Biochemist: The target is a muconolactone isomerase domain-containing protein from Mesorhizobium: MQFFALLTRNTEKFTDADFAPLLPGEAEQRRTLYAEGAVRQVWNRGDIPGSGMMFEARSDADVRGHLATLPLIKAGMMDISAIVPLNPYPGFGPKR

The starting binder is a nanobody: EVQLVESGGGVVQPGGSLRLSCAASGFSISSYILYWYRQAAGIERELIASINPDGDAVYVDSVKGRFTISRDNSENTMYLQMNSLRAEDTGLYYCAARQVVNRPTPLGKKYWGQGTLVTVSS

Here is the predicted structure of the unmutated complex.
Amino acid sequence: MQFFALLTRNTEKFTDADFAPLLPGEAEQRRTLYAEGAVRQVWNRGDIPGSGMMFEARSDADVRGHLATLPLIKAGMMDISAIVPLNPYPGFGPKR
Amino acid sequence: EVQLVESGGGVVQPGGSLRLSCAASGFSISSYILYWYRQAAGIERELIASINPDGDAVYVDSVKGRFTISRDNSENTMYLQMNSLRAEDTGLYYCAARQVVNRPTPLGKKYWGQGTLVTVSS
């Protein structure tokens, strides 16, 4: 089952200087989740600092478990704004 | 009144060890994310480690493997064990605390200690 997670950086409590040294470890952990097949795609947000992430997971709790492995989530420097379960769109199926 | 008080700073030779403490009063640390920052003379304060209520620790690369952050909720105290100290570790060390909120809102206030000095002599 697919889930879309929307993440927001806590830029009101943390500066660029706070984020910068953690970004390499964040990228490495995201690479690990991608290699394991838990994360299929990652975007930087175009509206505010943050990320969009597409998960292959069993449940909302499973997605939250994967997100909890991220250094910025662990440090309270990134917040989960939404986790949305996604179902297949049927409108592209064969016409009958 | 919320208060964070650091202690344990001092002078140590390169390769030595120190253990810093951050004692909290006026709140329970059990629901807080705790941080260690350091500030060398003439530069910005830098985050070096954090620990969340579940005990998950995060470190910057420059201290990973040498420093260990920990918390003791029963003593309402956070610690930083610093091993294999180097001259570049010299600076003021601050603890900070941020309340964890259940909703996706930036409402948690961040509290700061006054700092404890660590000097790694050459």
């Amino acid at each position: 089952m697919q889930f879309f997670a929307l993440l927001t950086r806590n830029t009101e409590k943390f500066t660029d200087a706070d984020f910068a040294p953690l970004l390499p470890g964040e990228a490495e952990q995201r690479r690990t989740l991608y290699a394991e097949g838990a994360v299929r795609q990652v975007w930087n947000r175009g509206d505010i600092p943050g990320s969009g992430m597409m998960f292959e997971a069993r449940s909302d709790a499973d997605v939250r478990g994967h997100l909890a492995t991220l250094p910025l989530i662990k440090a309270g420097m990134m917040d989960i704004s939404a986790i949305v379960p996604l179902n297949p769109y049927p409108g592209f199926g064969p016409k009958r | 009144e919320v208060q964070l008080v650091e202690s344990g700073g001092g002078v140590v030779q390169p390769g030595g060890s120190l253990r810093l403490s951050c004692a909290a009063s006026g709140f329970s640390i059990s629901s807080y994310i705790l941080y260690w920052y350091r500030q060398a003379a003439g530069i910005e304060r830098e985050l070096i480690a954090s620990i969340n209520p579940d005990g998950d620790a995060v470190y910057v690369d420059s201290v990973k493997g040498r420093f260990t952050i920990s918390r003791d909720n029963s003593e309402n105290t956070m610690y930083l064990q610093m091993n294999s100290l180097r001259a570049e570790d010299t600076g003021l060390y601050y603890c900070a605390a941020r309340q964890v909120v259940n909703r996706p809102t930036p409402l948690g206030k961040k509290y700061w200690g006054q700092g404890t000095l660590v000097t790694v002599s050459s």

Where do they meet?

Structural biologist: The structures and binding effects here are all computed, not measured. Numbering runs sequentially along each chain, with no antibody scheme.

The nanobody covers a patch of helices and loops. From its CDR1, Ile33 rests on target Ala75, and Tyr35 on Phe14. From CDR2, Ser50 also meets Ala75, Asp56 lies against Lys74, and Val58 touches Leu22, Pro71 and Lys74. Framework residues Tyr37, Leu47 and Val60 contact target Asp18, Met77 and Pro21, respectively, while Arg98 and Lys110 of CDR3 hydrogen-bond to the target's backbone. Each step is compared with the best design so far, the template.

Biochemist: What does p.Ser50Lys do to the interaction?

Structural biologist: It is predicted to loosen it greatly. The binder's small Ser50 sits against target Ala75, and with lysine there, no reliable binding arrangement emerges. A long, charged side chain probably lacks room. The starting design remains the template.

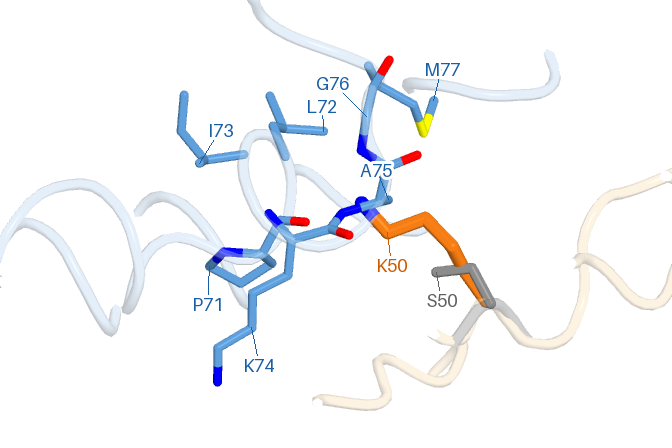
The p.Ser50Lys variant is overlaid on the template's pose, with the old side chain gray, the new one orange, and target residues including Lys74, Ala75 and Met77 blue. These views use one predicted model apiece and draw its polar contacts as dashes; only those that persist from model to model count as bonds in the text.

Biochemist: How does the p.Arg98Leu variant bind compared with the template?

Structural biologist: Much more tightly, by prediction. Binder Arg98 hydrogen-bonds to the backbone of target Gly76. Leucine gives that up and nestles against target Lys13 and Phe14, and binder Lys110 gains packing on Lys13 too. An aromatic ring and a lysine's hydrocarbon stem plausibly suit a nonpolar partner. This variant becomes the template.

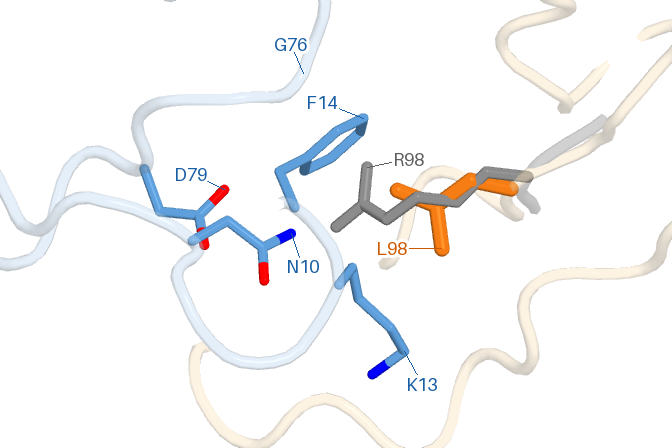
The p.Arg98Leu edit is shown with target Lys13, Phe14 and Gly76.

Biochemist: Any binding penalty from p.Val58Ala?

Structural biologist: Yes, a large predicted one. Binder Val58 spans target Leu22, Pro71 and Lys74, whereas the alanine variant cannot be placed with confidence. Removing two methyl groups likely leaves this largely nonpolar patch underfilled. Valine stays.

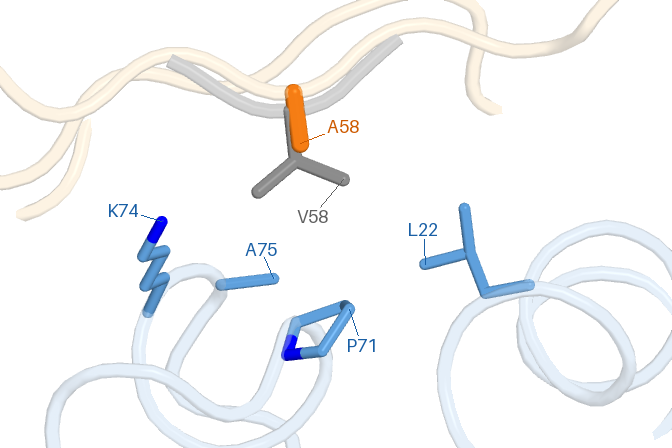
The p.Val58Ala variant is superimposed on the template's pose beside target Leu22, Pro71 and Lys74.

Biochemist: Does p.Ser50Gln compromise binding relative to the template?

Structural biologist: Yes, severely, in the prediction. Serine's contact with target Ala75 gives way to an uncertain pose. Glutamine is neutral yet fares like lysine, which suggests that size matters here more than charge. The edit is dropped.

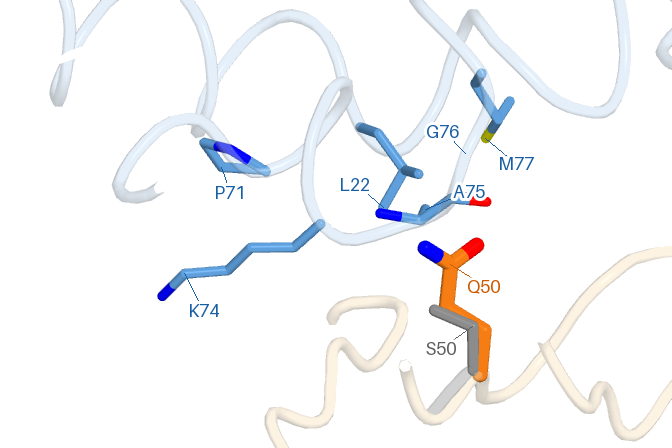
The p.Ser50Gln variant is laid over the template's pose near target Lys74, Ala75 and Met77.

Biochemist: Tell me what p.Val58His/p.Lys110Val does to the interaction.

Structural biologist: The modelled interaction loosens sharply, so neither edit is kept. In the template, Val58 covers target Leu22, Pro71 and Lys74, while Lys110 lies along target Lys13 and Phe14 and hydrogen-bonds to the Lys13 backbone. The variant has no dependable placement. Histidine may be too bulky and polar, or valine too short to replace lysine, but this step cannot separate them.

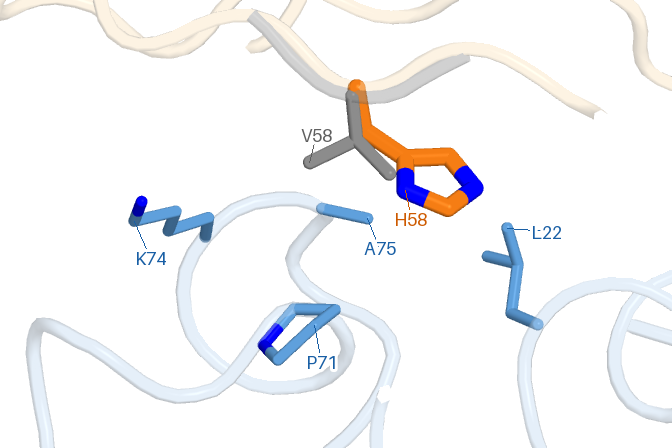
The p.Val58His edit is overlaid on the template's pose with target Leu22, Pro71 and Lys74.

Biochemist: How does p.Tyr35Arg compare with the template?

Structural biologist: It is expected to bind far more weakly. Binder Tyr35 leans on target Phe14 and hydrogen-bonds to the Ala75 backbone, but with arginine the complex is poorly defined. A flexible, charged group may be costly to bury beside that phenyl ring. The template is unchanged.

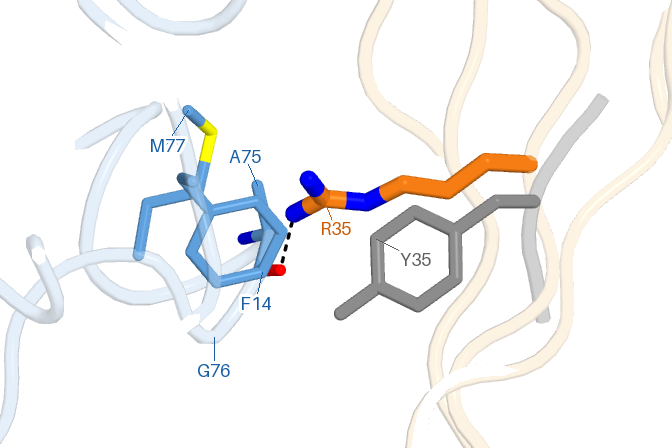
The p.Tyr35Arg edit appears with target Phe14, Ala75 and Met77.

Biochemist: Is there a binding penalty from p.Ile33Thr?

Structural biologist: None is predicted, and no bonus either. Binder Ile33 rests on target Ala75, while the smaller threonine only grazes Lys74 and Ala75. Binder Lys110 also loses its packing on target Lys13. Those losses apparently cost little, and the template keeps isoleucine.

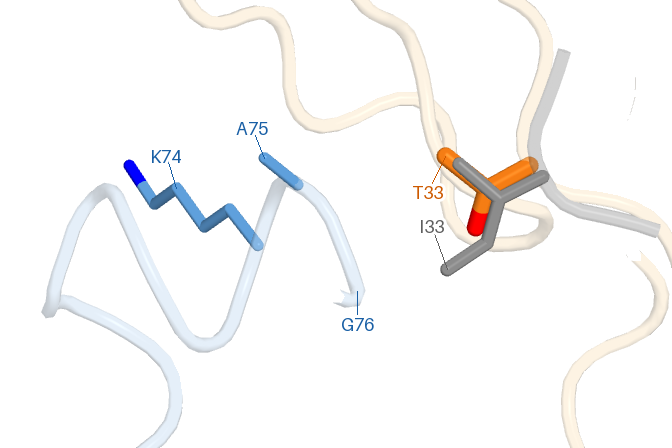
The p.Ile33Thr edit is shown beside target Lys74, Ala75 and Gly76.

Biochemist: Does p.Ser50Gly/p.Lys110Ser compromise binding?

Structural biologist: Yes, computed binding falls steeply, and no trustworthy pose remains. Glycine removes the side chain that meets target Ala75, and serine is probably too short to reproduce lysine's contacts with target Lys13 and Phe14. Either edit or both could be responsible, and neither goes forward.

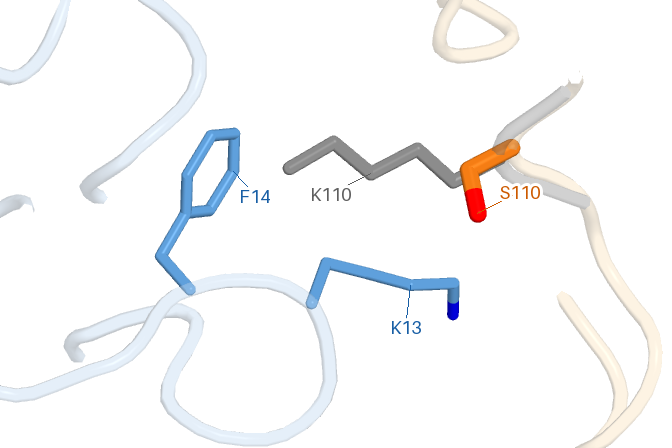
The p.Lys110Ser edit is superimposed on the template's pose by target Lys13 and Phe14.

Biochemist: What happens to the interaction with p.Tyr35Leu/p.Pro106Ser?

Structural biologist: It tightens, according to the prediction. Binder Leu35 keeps the contact with target Phe14 but loses tyrosine's hydrogen bond. In CDR3, Pro106 only brushes target Lys13, whereas Ser106 lies against Glu12 and uses its backbone to hydrogen-bond to Lys13 and Asp79. Its neighbour Thr105 gains hydrogen bonds to target Asn10, Gly76 and Asp79.

Replacing proline frees a backbone NH and may let the loop settle onto the target, though neither edit is tested alone. Both enter the template.

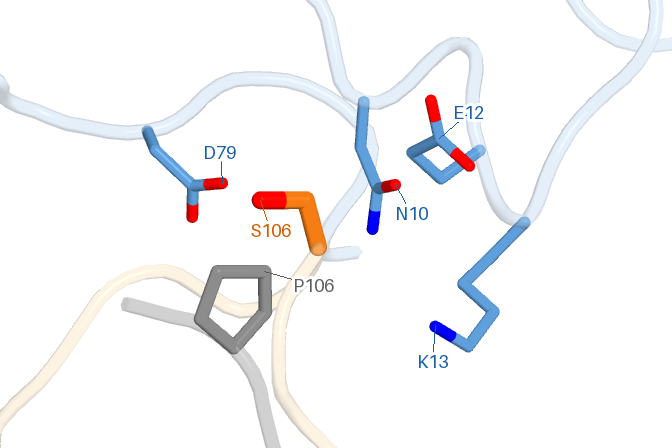
The p.Pro106Ser edit is shown with target Asn10, Glu12, Lys13 and Asp79, with the earlier binder overlaid on the new pose.

Biochemist: Describe how p.Leu98Thr/p.Ser106Gln binds relative to that template.

Structural biologist: Far more weakly, as modelled. Template Leu98 touches target Lys13, Phe14 and Gly76, and Ser106 engages Glu12, Lys13 and Asp79, but the variant finds no convincing fit. Threonine offers less nonpolar surface, and glutamine might crowd the loop. Their shares are unknown, and both are dropped.

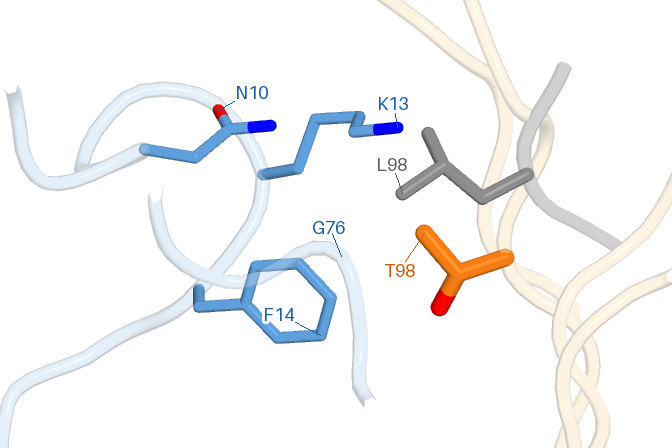
The p.Leu98Thr edit appears with target Lys13, Phe14 and Gly76.

Biochemist: Any penalty from p.Ile33Val?

Structural biologist: Neither a penalty nor a bonus is predicted. Valine is one carbon smaller but still rests on target Ala75, so that carbon seems dispensable. The template stays as it is.

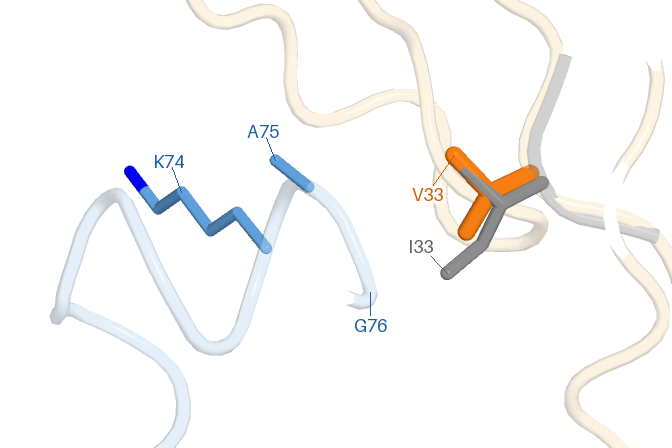
The p.Ile33Val edit is drawn with target Lys74, Ala75 and Gly76.

Biochemist: Is binding compromised by p.Ser50Ile/p.Asn52Pro?

Structural biologist: Yes, heavily, by prediction. Binder Ile50 reaches target Met77 as well as Ala75, and position 52 hardly meets target Lys74 as either residue. But the pose shifts, and binder Ile33, Leu35 and Asp56 lose their respective contacts with Ala75, Phe14 and Lys74. Isoleucine may wedge the surfaces apart, or proline may distort CDR2. Neither is kept.

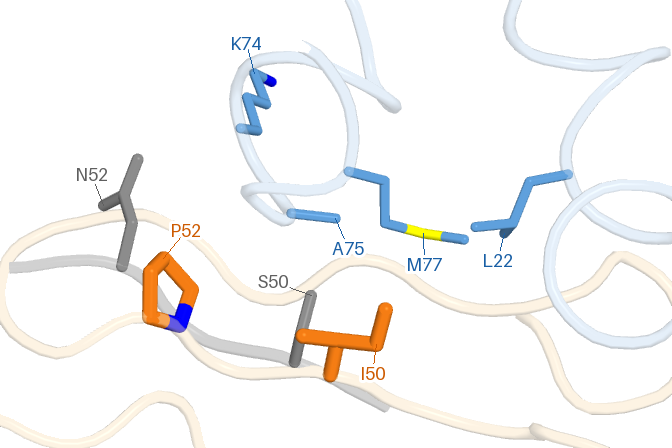
The p.Ser50Ile/p.Asn52Pro edits are shown with target Leu22, Lys74, Ala75 and Met77.

Biochemist: What does p.Ser106Glu do to the interaction?

Structural biologist: It greatly loosens the computed interaction. Binder Ser106 engages target Glu12, Lys13 and Asp79, while glutamate makes no lasting contact. The pose moves, and binder Thr105 loses its hydrogen bonds to Asn10, Gly76 and Asp79. Repulsion from the target's acidic Glu12 and Asp79 is plausible, as is simple crowding. Serine stays.

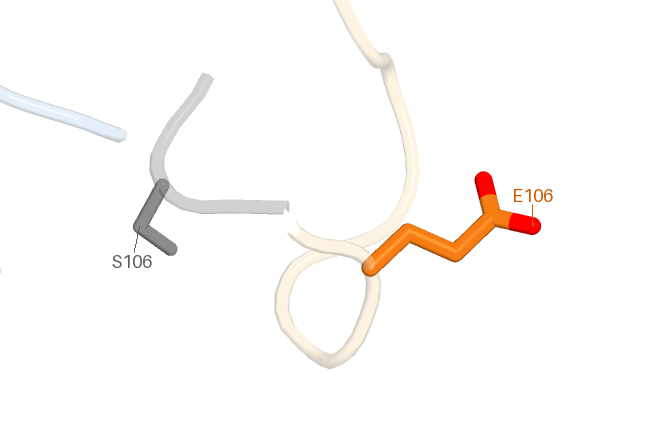
The p.Ser106Glu edit is shown with the earlier binder superimposed on the new pose.

Biochemist: How does the p.Pro104Arg variant compare?

Structural biologist: It is predicted to bind more tightly than the template. Arginine preserves proline's packing on target Asp79 and adds a hydrogen bond to the Ser81 backbone. Binder Ser106 gains a further hydrogen bond to Asp79 while losing its contact with Glu12. Arginine's reach, and perhaps its positive charge near Asp79, appear to suit this target strand. The edit joins the template.

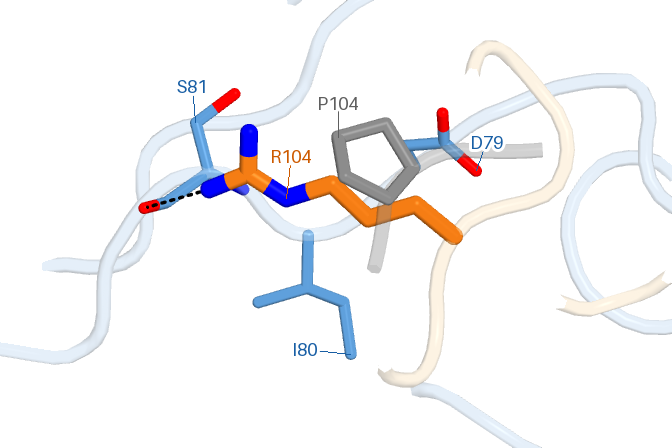
The p.Pro104Arg edit appears beside target Asp79, Ile80 and Ser81.

Biochemist: Does p.Arg103Gly carry a binding penalty?

Structural biologist: None is expected, nor any gain. Binder Arg103 lies near the similarly charged target Arg64. Glycine removes that pairing and just skims target Asp79. The contacts don't explain why this brings no benefit, and Arg103 remains.

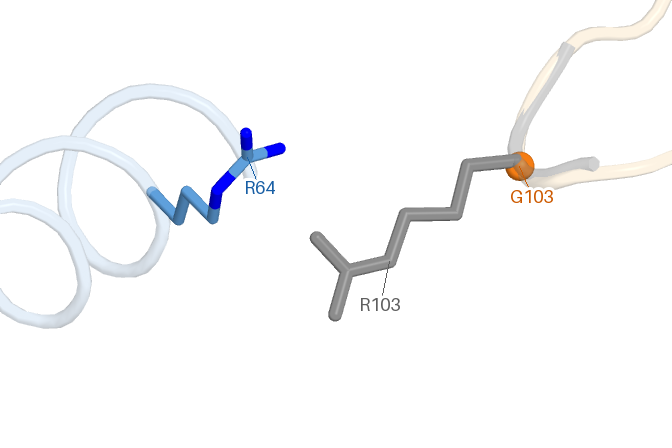
The p.Arg103Gly edit is drawn with target Arg64.

Biochemist: Does p.Ile33Val compromise binding on the current template?

Structural biologist: No, predicted binding is about level. This time valine only brushes target Lys74, Ala75 and Gly76, where isoleucine sits against Ala75. Close packing here again seems to matter little, and the template is unchanged.

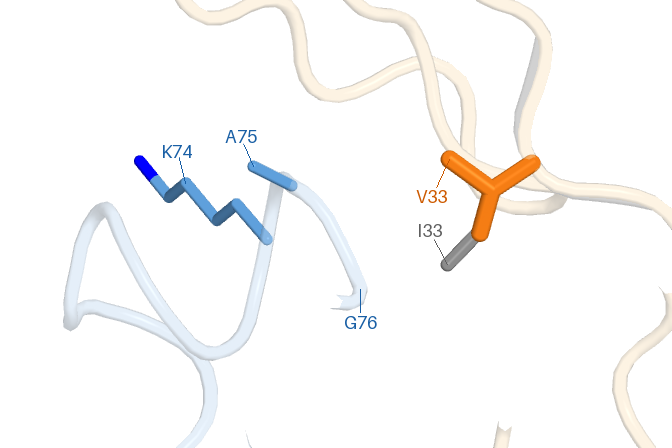
The p.Ile33Val edit is shown near target Lys74, Ala75 and Gly76.

Biochemist: What does p.Ser50Phe do to the interaction?

Structural biologist: It loosens it drastically in the prediction. Serine fits against target Ala75, but the phenylalanine variant has no well-defined position on the target. A rigid ring probably overfills the space, as lysine and glutamine seem to. The edit is dropped.

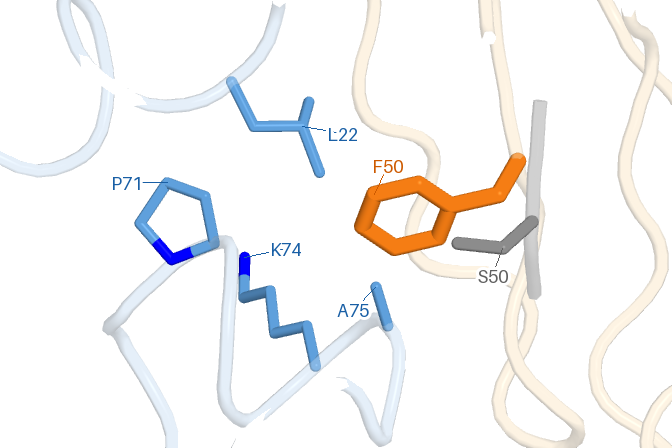
The p.Ser50Phe variant is overlaid on the template's pose with target Leu22, Pro71, Lys74 and Ala75.

Biochemist: Which design ranks highest overall?

Structural biologist: The one carrying p.Tyr35Leu/p.Arg98Leu/p.Pro104Arg/p.Pro106Ser. It is predicted to bind far better than the start, with a confidently modelled interface.

Its sequence is: EVQLVESGGGVVQPGGSLRLSCAASGFSISSYILLWYRQAAGIERELIASINPDGDAVYVDSVKGRFTISRDNSENTMYLQMNSLRAEDTGLYYCAALQVVNRRTSLGKKYWGQGTLVTVSS

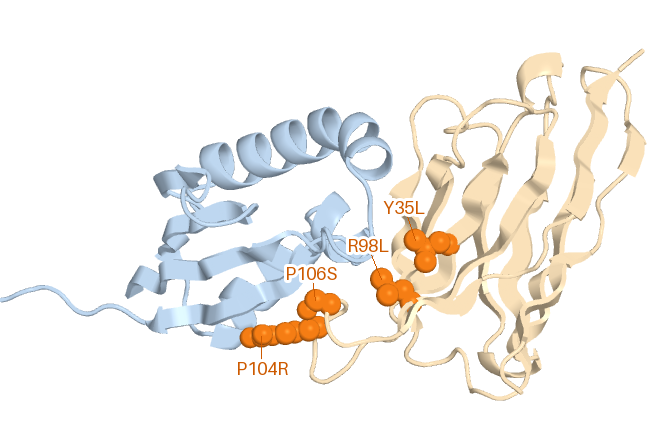
The whole complex is shown with the target pale blue, the binder pale orange, and side chains that differ from the start as orange spheres.

Biochemist: So what does this target want from a binder?

Structural biologist: The predictions favor nonpolar side chains on its nonpolar patches: leucine at binder position 98 against target Lys13 and Phe14, leucine or tyrosine at 35 against Phe14, and valine at 58 across Leu22, Pro71 and Lys74. Facing target Ala75, they favor a small serine at 50.

They also favor a CDR3 rich in hydrogen bonds, many involving backbone atoms. Binder Arg104 reaches target Ser81, Thr105 and Ser106 together engage Asn10, Lys13, Gly76 and Asp79, and binder Gly108 and Lys110 hold target Lys13. Positions 33 and 103 tolerate the substitutions tried.

In the binder, the predictions argue against bulk at 50, alanine at 58, arginine at 35 or 98, and glutamate at 106. Shortening Lys110 also looks risky, although that evidence comes only from paired edits.